# Substitutions in a minibinder against a bacterial PEGA domain-containing protein

The target was a PEGA domain-containing protein from Bacteria.

Target sequence: MSQIWSLMAKKSLLITAAGAMLFLSGCAGSTQFGAAKISSDPEGAEVVNLRDNSHLGTTPVNVSFAGDAGTSEFMTIQLRKQGYIDKITTFWVNKRHKTALEADDNAIDISVTLEKTGNN

Starting binder sequence: QERKRLEKLFKEFMEFFQEFLKEIAEEGDEEAERLRREFLEFFEDFLRIFTRFLAEGDDEQAERLLEAVQKEFREEFYQNFVLPREARRQQ

Predicted structure:
């Protein structure tokens, strides 16, 4: 008896197909969206998602999430900029918008101030 | 020396987190249960990243992560659990 229905596998399949979400347009009622806008002072910091070491871009950068309605996404990120101390921050995003566009319009703002390592 | 300090900070966080979950469980309502699950998921992500930094020998980043997570836990717990329930008791 090793055959099991895995909700994790279904969620993983949906996340894996994030780049092909247009192909999955039939799941609107069970999927909701959240978004965050990551910015820094000074701008131009590389943003790394510490969960998987993926690079999200350079500030300012938008990130978005899709998944089960009403669930939260935690992000733990590291901002890197030459001449500044690497900064780790974490934040919480609820997935509660029915479309990615609505989520992007209501993205939470994550603003990070970087500290210099010393004299440049 | 950094590893010994880091182990102390981690132990203190673990004690805080265990007490935190106990307080949520004592409320027993549906909102408290949802918060407990969400904080447990966040904690699991923290452990995965923390363990990876330790395996890489990057104790400095492990400590920065721990500090960021402790700050976020305290803020979210206070704002989303403590304050709303204190406001209800004082009505």
């Amino acid at each position: 008896m090793s055959q099991i229905w895995s909700l994790m596998a279904k969620k993983s399949l949906l996340i894996t197909a994030a780049g092909a979400m247009l192909f999955l347009s039939g799941c609107a009622g069970s999927t909701q969206f959240g978004a965050a806008k990551i910015s820094s002072d000074p701008e131009g910091a590389e943003v790394v998602n510490l969960r998987d070491n993926s690079h999200l871009g350079t500030t300012p950068v938008n990130v978005s999430f899709a998944g089960d309605a009403g669930t939260s996404e935690f992000m733990t990120i590291q901002l890197r900029k030459q001449g500044y101390i690497d900064k780790i921050t974490t934040f919480w995003v609820n997935k509660r918008h029915k479309t990615a566009l609505e989520a992007d319009d209501n993205a939470i703002d994550i603003s990070v101030t970087l500290e210099k390592t010393g004299n440049n | 020396q950094e590893r010994k300090r880091l182990e102390k900070l981690f132990k203190e966080f673990m004690e805080f987190f265990q007490e935190f979950l106990k307080e949520i469980a004592e409320e027993g309502d549906e909102e408290a249960e949802r918060l407990r699950r969400e904080f447990l998921e966040f904690f699991e992500d923290f452990l995965r990243i923390f363990t990876r930094f330790l395996a890489e020998g990057d104790d400095e980043q492990a400590e920065r992560l721990l500090e960021a997570v402790q700050k976020e836990f305290r803020e979210e717990f206070y704002q989303n659990f403590v304050l709303p329930r204190e406001a209800r008791r004082q009505q």

All structures and outcomes here were predicted computationally rather than measured.

## 1. Variant F42Y, I49V

On binder helix 2, F42 lay against target F74 and T90, and I49 against target L50, R51 and T76. Binding with F42Y and I49V was predicted to worsen sharply, and the starting design remained the current lead. The variant could not be placed reliably on the target. A buried hydroxyl or a gap left by the smaller valine may have disturbed the packing, but neither substitution was tested alone.

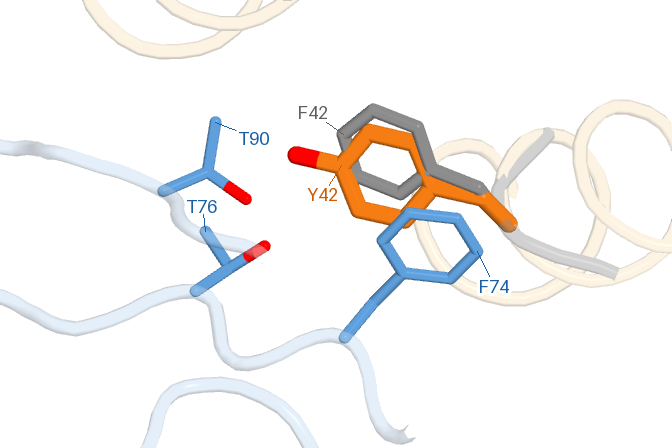
F42Y overlaid on the earlier pose, with the old side chain gray, the new one orange, and target F74, T76 and T90 blue. Only one of the repeated predictions is pictured each time, with dashes for its possible hydrogen bonds; only those that persist from model to model count as bonds in the text.

## 2. Variant R48L, I49D

Binder R48, on helix 2, only grazed target R51, while its neighbor I49 covered target L50, R51 and T76. Swapping in R48L and I49D was expected to leave a far weaker binder. No dependable bound structure emerged. Putting a charged aspartate against target L50 was a plausible cause, although R48L may have contributed.

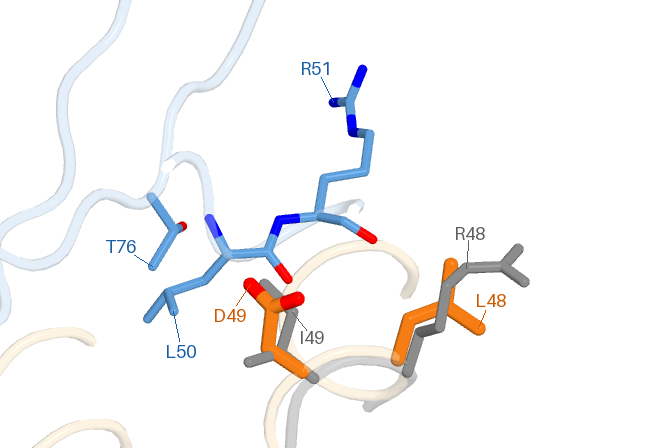
I49D and R48L overlaid on the earlier pose, beside target L50, R51 and T76.

## 3. Variant E2L, R64E

Binder E2, on helix 1, had no consistent target contact, and R64, on helix 3, brushed target I85, D86 and I88. The modelled interaction between the target and the E2L, R64E variant suffered badly. Its binding position was uncertain. A glutamate near target D86 could have introduced charge repulsion, but that effect was not separated from E2L.

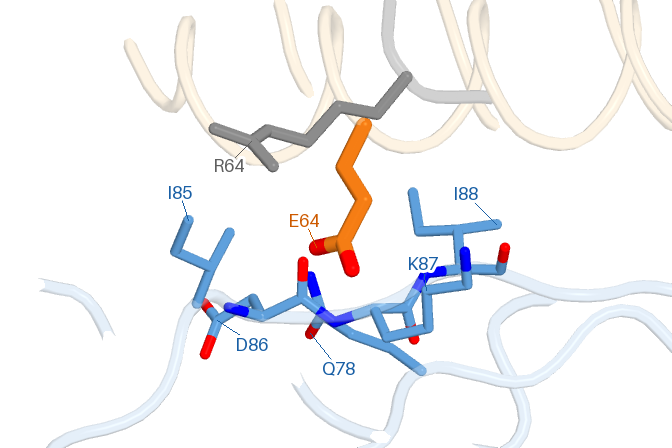
R64E overlaid on the earlier pose, near target I85, D86, K87 and I88.

## 4. Variant E38I, F42Y, L65W

Binder E38, on helix 2, hydrogen-bonded to target S72 and rested on target W92. Binder F42 met target F74 and T90, and L65, on helix 3, met target I88. Following E38I, F42Y and L65W, the complex showed severely impaired binding in the prediction. No reliable arrangement was found. The loss of a hydrogen-bonding group, the added hydroxyl and the bulk of tryptophan were all possible causes.

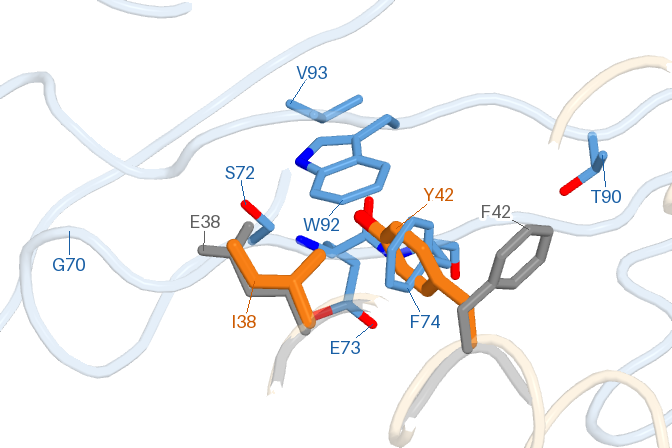
F42Y and E38I overlaid on the earlier pose, with target S72, F74, T90 and W92.

## 5. Variant E72S, E76Y

On binder helix 3, E72 leaned on target T90 and E76 on target W92. Carrying E72S and E76Y, the binder was predicted to bind the target much more readily, and this variant became the current lead.

The binder shifted, and its new S72 both touched and hydrogen-bonded to target T90. Binder Y76 lay against target S72, F74 and W92 and hydrogen-bonded to that serine. Binder E75 gained contact with target W92 as binder F39 lost it, and binder E38 gave up its bond to target S72. A small hydroxyl and an aromatic ring probably suited this uncharged strand surface better than glutamates, though the credit belonged to the pair.

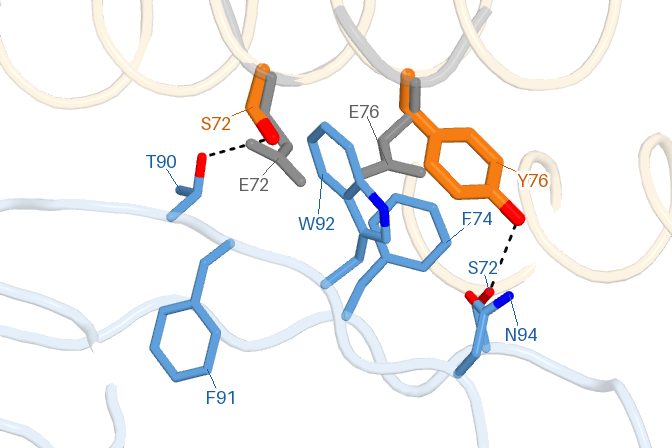
E76Y and E72S with target S72, F74, T90 and W92, the old binder overlaid on the new pose.

## 6. Variant D45R, A68S

Binder D45, on helix 2, formed a salt bridge with target R51. Binder A68, on helix 3, touched target I88 and made a backbone hydrogen bond to target T90. The predicted affinity of the D45R, A68S variant came out about even with the current lead, which was kept. Binder R45 put a positive charge beside target R51, while binder S68 added hydrogen bonds to the side chain and backbone of target T90. A loss and a gain may have cancelled.

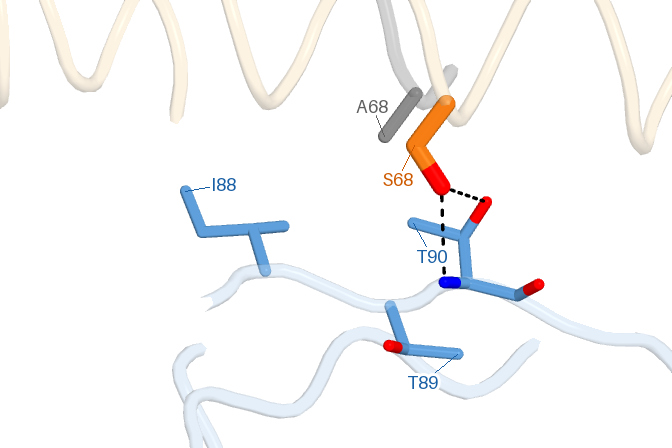
A68S beside target I88, T89 and T90.

## 7. Variant L40V, L54I

On binder helix 2, L40 contacted target T16 and L54 contacted target W5. Predicted binding with L40V and L54I held, and neither was carried forward. Binder V40 only skimmed target T16 and G19, while I54 stayed on target W5. These conservative changes suggested that the exact fit there mattered little.

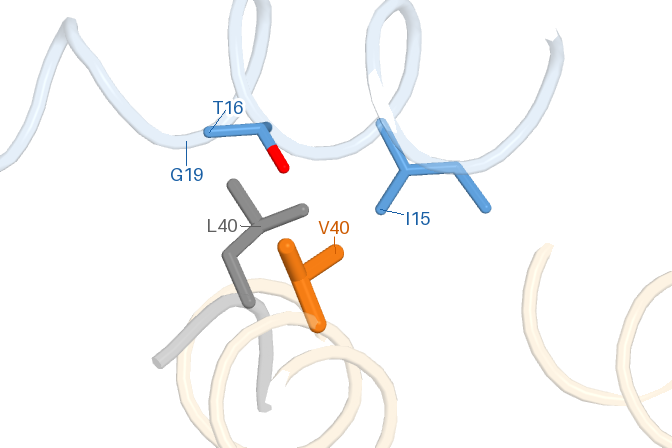
L40V near target I15, T16 and G19.

## 8. Variant D45R

Binder D45, the salt-bridge partner of target R51, was changed on its own. Swapping in D45R gave a much weaker predicted binder, so the current lead stood. Binder R45 reached target E73 with a salt bridge and the backbone of target F74 with a hydrogen bond, but also pressed against the like-charged target R51. The new bonds apparently did not repay the switch from attraction to repulsion. Variant 6 differed only by A68S, which implied that the serine had compensated there.

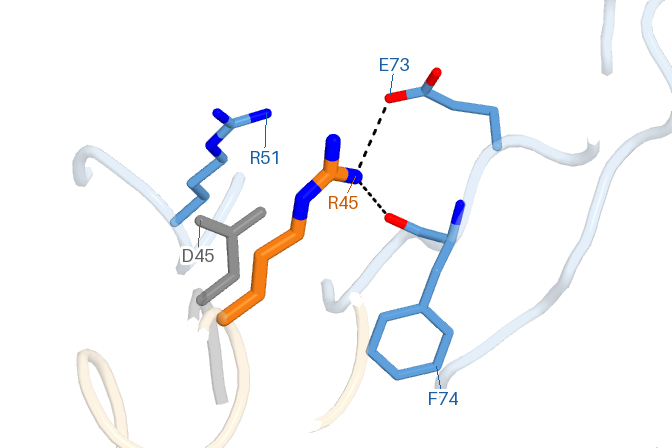
D45R with target R51, E73 and F74.

## 9. Variant R52V

Binder R52, on helix 2, hydrogen-bonded to the backbone of L50 in a target loop. The computed interaction between the target and the R52V variant suffered heavily. Valine made no lasting contact, and the binder moved. The long arginine had probably tethered this part of the helix to the loop, which a short nonpolar side chain could not do.

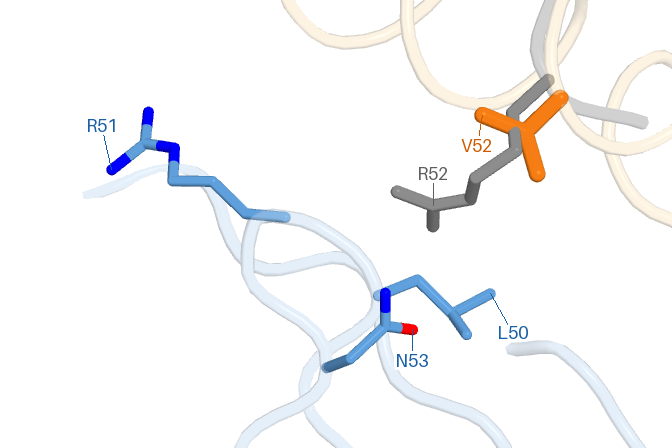
R52V beside target L50, R51 and N53.

## 10. Variant R34H

Binder R34, on helix 2, made only glancing contact with target G70. Following R34H, the modelled complex showed essentially unchanged binding, and the substitution was not kept. The histidine settled against target T71, a contact that seemed to add little.

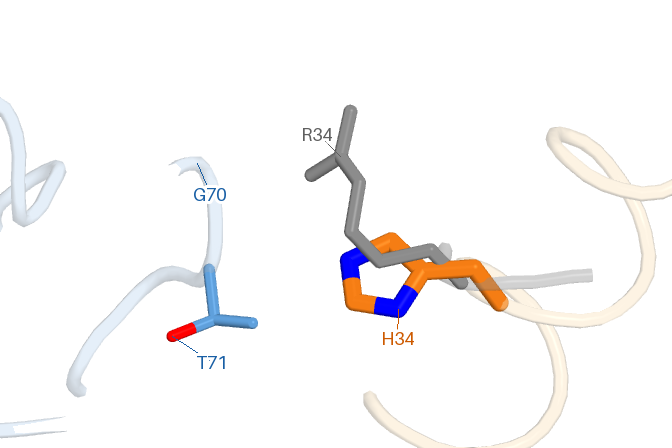
R34H near target G70 and T71.

## 11. Variant R64K

In the current lead, binder R64 just reached target I85 and D86. With R64K, the binder was predicted to bind the target less readily, and the change was dropped. Lysine kept the positive charge and lightly touched target I85, D86 and I88, while packing around target F74 and W92 rearranged. These contacts did not clearly explain the loss.

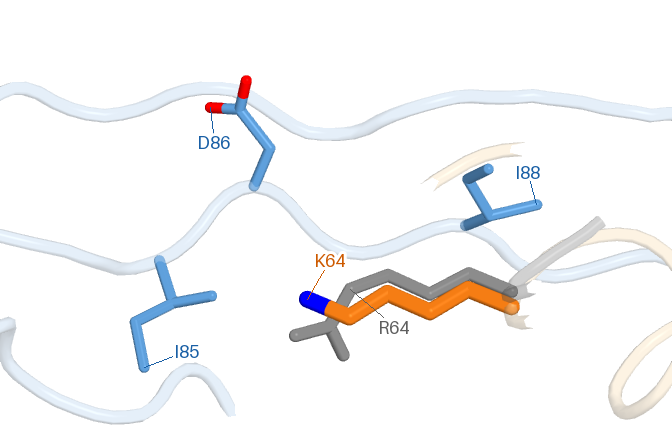
R64K near target I85, D86 and I88.

## 12. Variant F43G, D45E, L54F

On binder helix 2, F43 touched target S12, D45 paired with target R51, and L54 touched target W5. The computed affinity of the F43G, D45E, L54F variant came out roughly level with the current lead, which was retained. The binder shifted, and its G43 and F54 had no stable target contact. Binder E45 preserved the salt bridge and lay against target R51 and F74. Keeping the negative charge appeared to matter more than keeping contact with target W5 and S12.

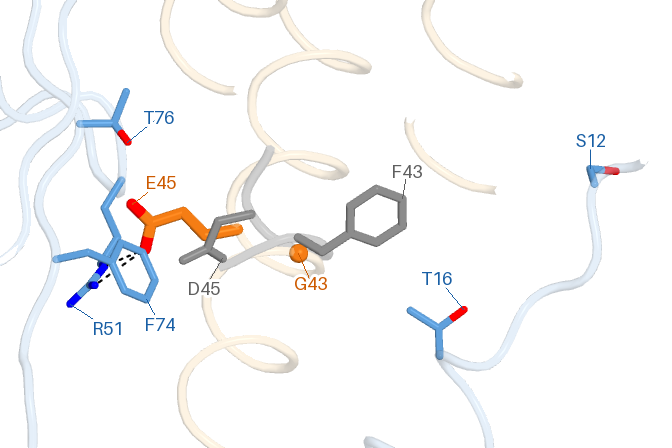
D45E and F43G with target S12, T16, R51 and F74.

## 13. Variant R36K, L40K, A68R

On binder helix 2, R36 grazed target G19 and L40 rested on target T16. Binder A68 sat against target I88, its backbone bonded to target T90. Binding with R36K, L40K and A68R was predicted to worsen greatly, leaving the current lead in place.

Neither lysine engaged the target steadily. Binder R68 hydrogen-bonded to target T89 and T90, but the binder changed position. Arginine may have been too large for a site so close to the strand, although the lysines could not be ruled out.

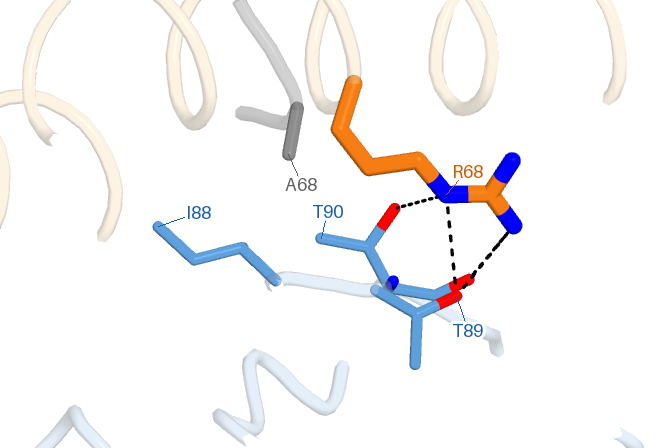
A68R beside target I88, T89 and T90.

## 14. Variant F42M

The ring of binder F42 lay on target F74 and T90. Swapping in F42M was expected to make a stronger binder, and this variant became the current lead. Binder M42 lay against target F74 and W92. Binder F39 regained target W92 and binder S72 bonded to the backbone of target T90, while binder E75 and Y76 lost touch with target W92 and F74, respectively. Flexible methionine probably fitted the target's aromatic side chains better than a rigid ring did.

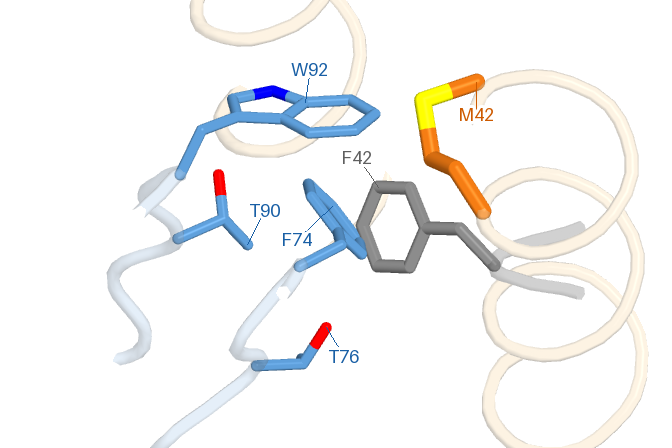
F42M among target F74, T76, T90 and W92.

## 15. Variant F39L

Binder F39, on helix 2, rested against target W92. The predicted interaction between the target and the F39L variant was largely unaffected, and F39 was retained. Leucine reached the same tryptophan, suggesting that a hydrophobic side chain sufficed without being aromatic.

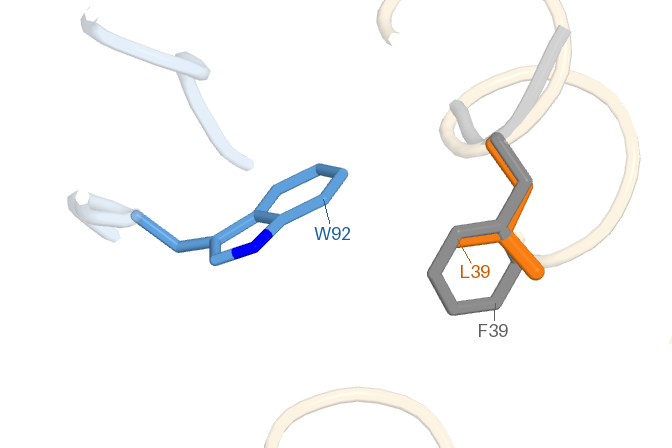
F39L next to target W92.

## 16. Variant E63L

Binder E63, on helix 3, had no regular contact with the target. Following E63L, the complex showed about the same computed binding, and the current lead was unchanged. Leucine likewise stayed off the target. Elsewhere, binder F10 and T51 picked up target L7 and M8, with no evident benefit.

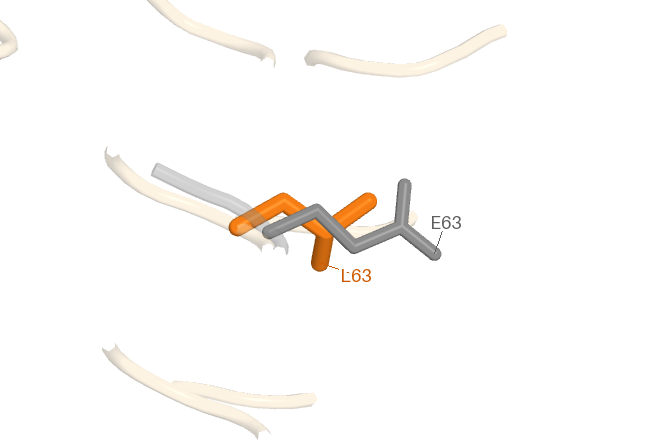
E63L, with no target residue close enough to draw.

## 17. Variant E44Q, F50K, A68S

On binder helix 2, E44 brushed target T16 and F50 lay on target W5 and M8. Binder A68 contacted target I88 and, through its backbone, target T90. Carrying E44Q, F50K and A68S, the binder was predicted to bind more readily, and all three entered the current lead.

The binder repositioned, its Q44 and K50 made no persistent contact, and its F10 left target M8. Binder S68 nestled against target T90, hydrogen-bonding to both side chain and backbone. Variants 6 and 8 made the serine a likely contributor, but its share here was not isolated.

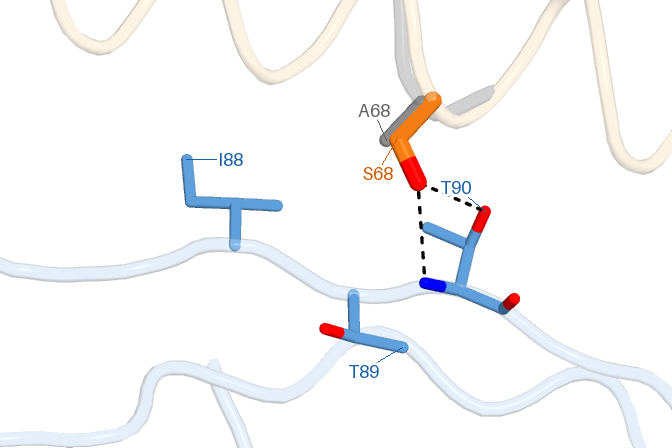
A68S with target I88, T89 and T90.

## 18. Variant G28S, D45R, Y78R

Binder G28, in a loop, and Y78, on helix 3, had no consistent target contact, while D45 paired with target R51. The predicted affinity of the G28S, D45R, Y78R variant came out far behind the current lead. No trustworthy complex was obtained. Charge reversal beside target R51 was a reasonable suspect, but D45R had been tolerated alongside binder S68 in variant 6, so the other substitutions or the changed background may also have mattered.

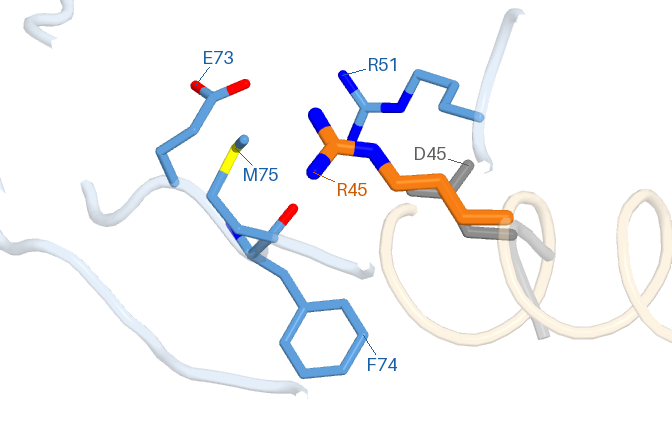
D45R overlaid on the earlier pose, near target R51, E73 and F74.

## Best design and what the predictions favored

Variant 17 was the best overall. It carried F42M, E44Q, F50K, A68S, E72S and E76Y, had a confidently modelled interface, and was predicted to bind far better than the starting design.

Final binder sequence: QERKRLEKLFKEFMEFFQEFLKEIAEEGDEEAERLRREFLEMFQDFLRIKTRFLAEGDDEQAERLLESVQKSFREYFYQNFVLPREARRQQ

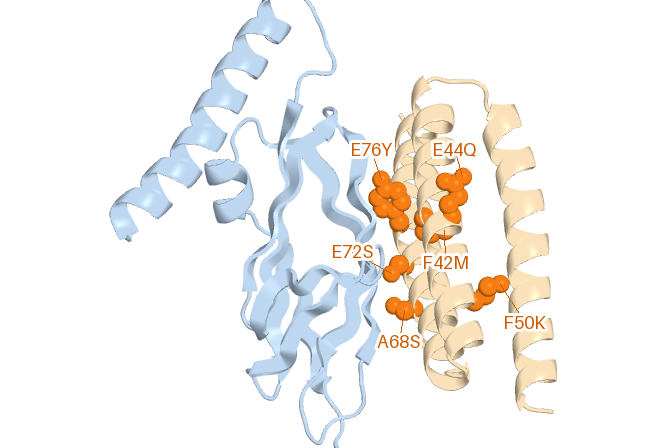
The final complex, with the target pale blue, the binder pale orange and side chains that differ from the start as orange spheres.

The predictions favored binder helices 2 and 3 lying across the target's strands and nearby loops. Around target F74 and W92, they favored methionine at binder position 42, phenylalanine or leucine at 39, and tyrosine at 76. Opposite target T90, they favored small, hydrogen-bonding serines at binder positions 68 and 72, although 72 and 76 were only changed together. Hydrophobic binder residues I49, F53 and L65 covered target L50, T76 and I88.

Among polar contacts, the predictions favored aspartate or glutamate at binder position 45 to pair with target R51, and arginine at 52 to reach the backbone of target L50. Arginine was also preferred over lysine at binder position 64, for unclear reasons. Binder E38 and Q61 supplied further hydrogen bonds, but were not tested individually. Contacts with target W5, M8, S12 and T16 appeared dispensable.

The clearest substitutions to avoid were D45R, R52V and R64K, each of which lowered predicted binding on its own. E38I, F42Y, I49V, I49D, R64E, L65W and A68R appeared only in combinations that fared far worse, so the case against each was less certain.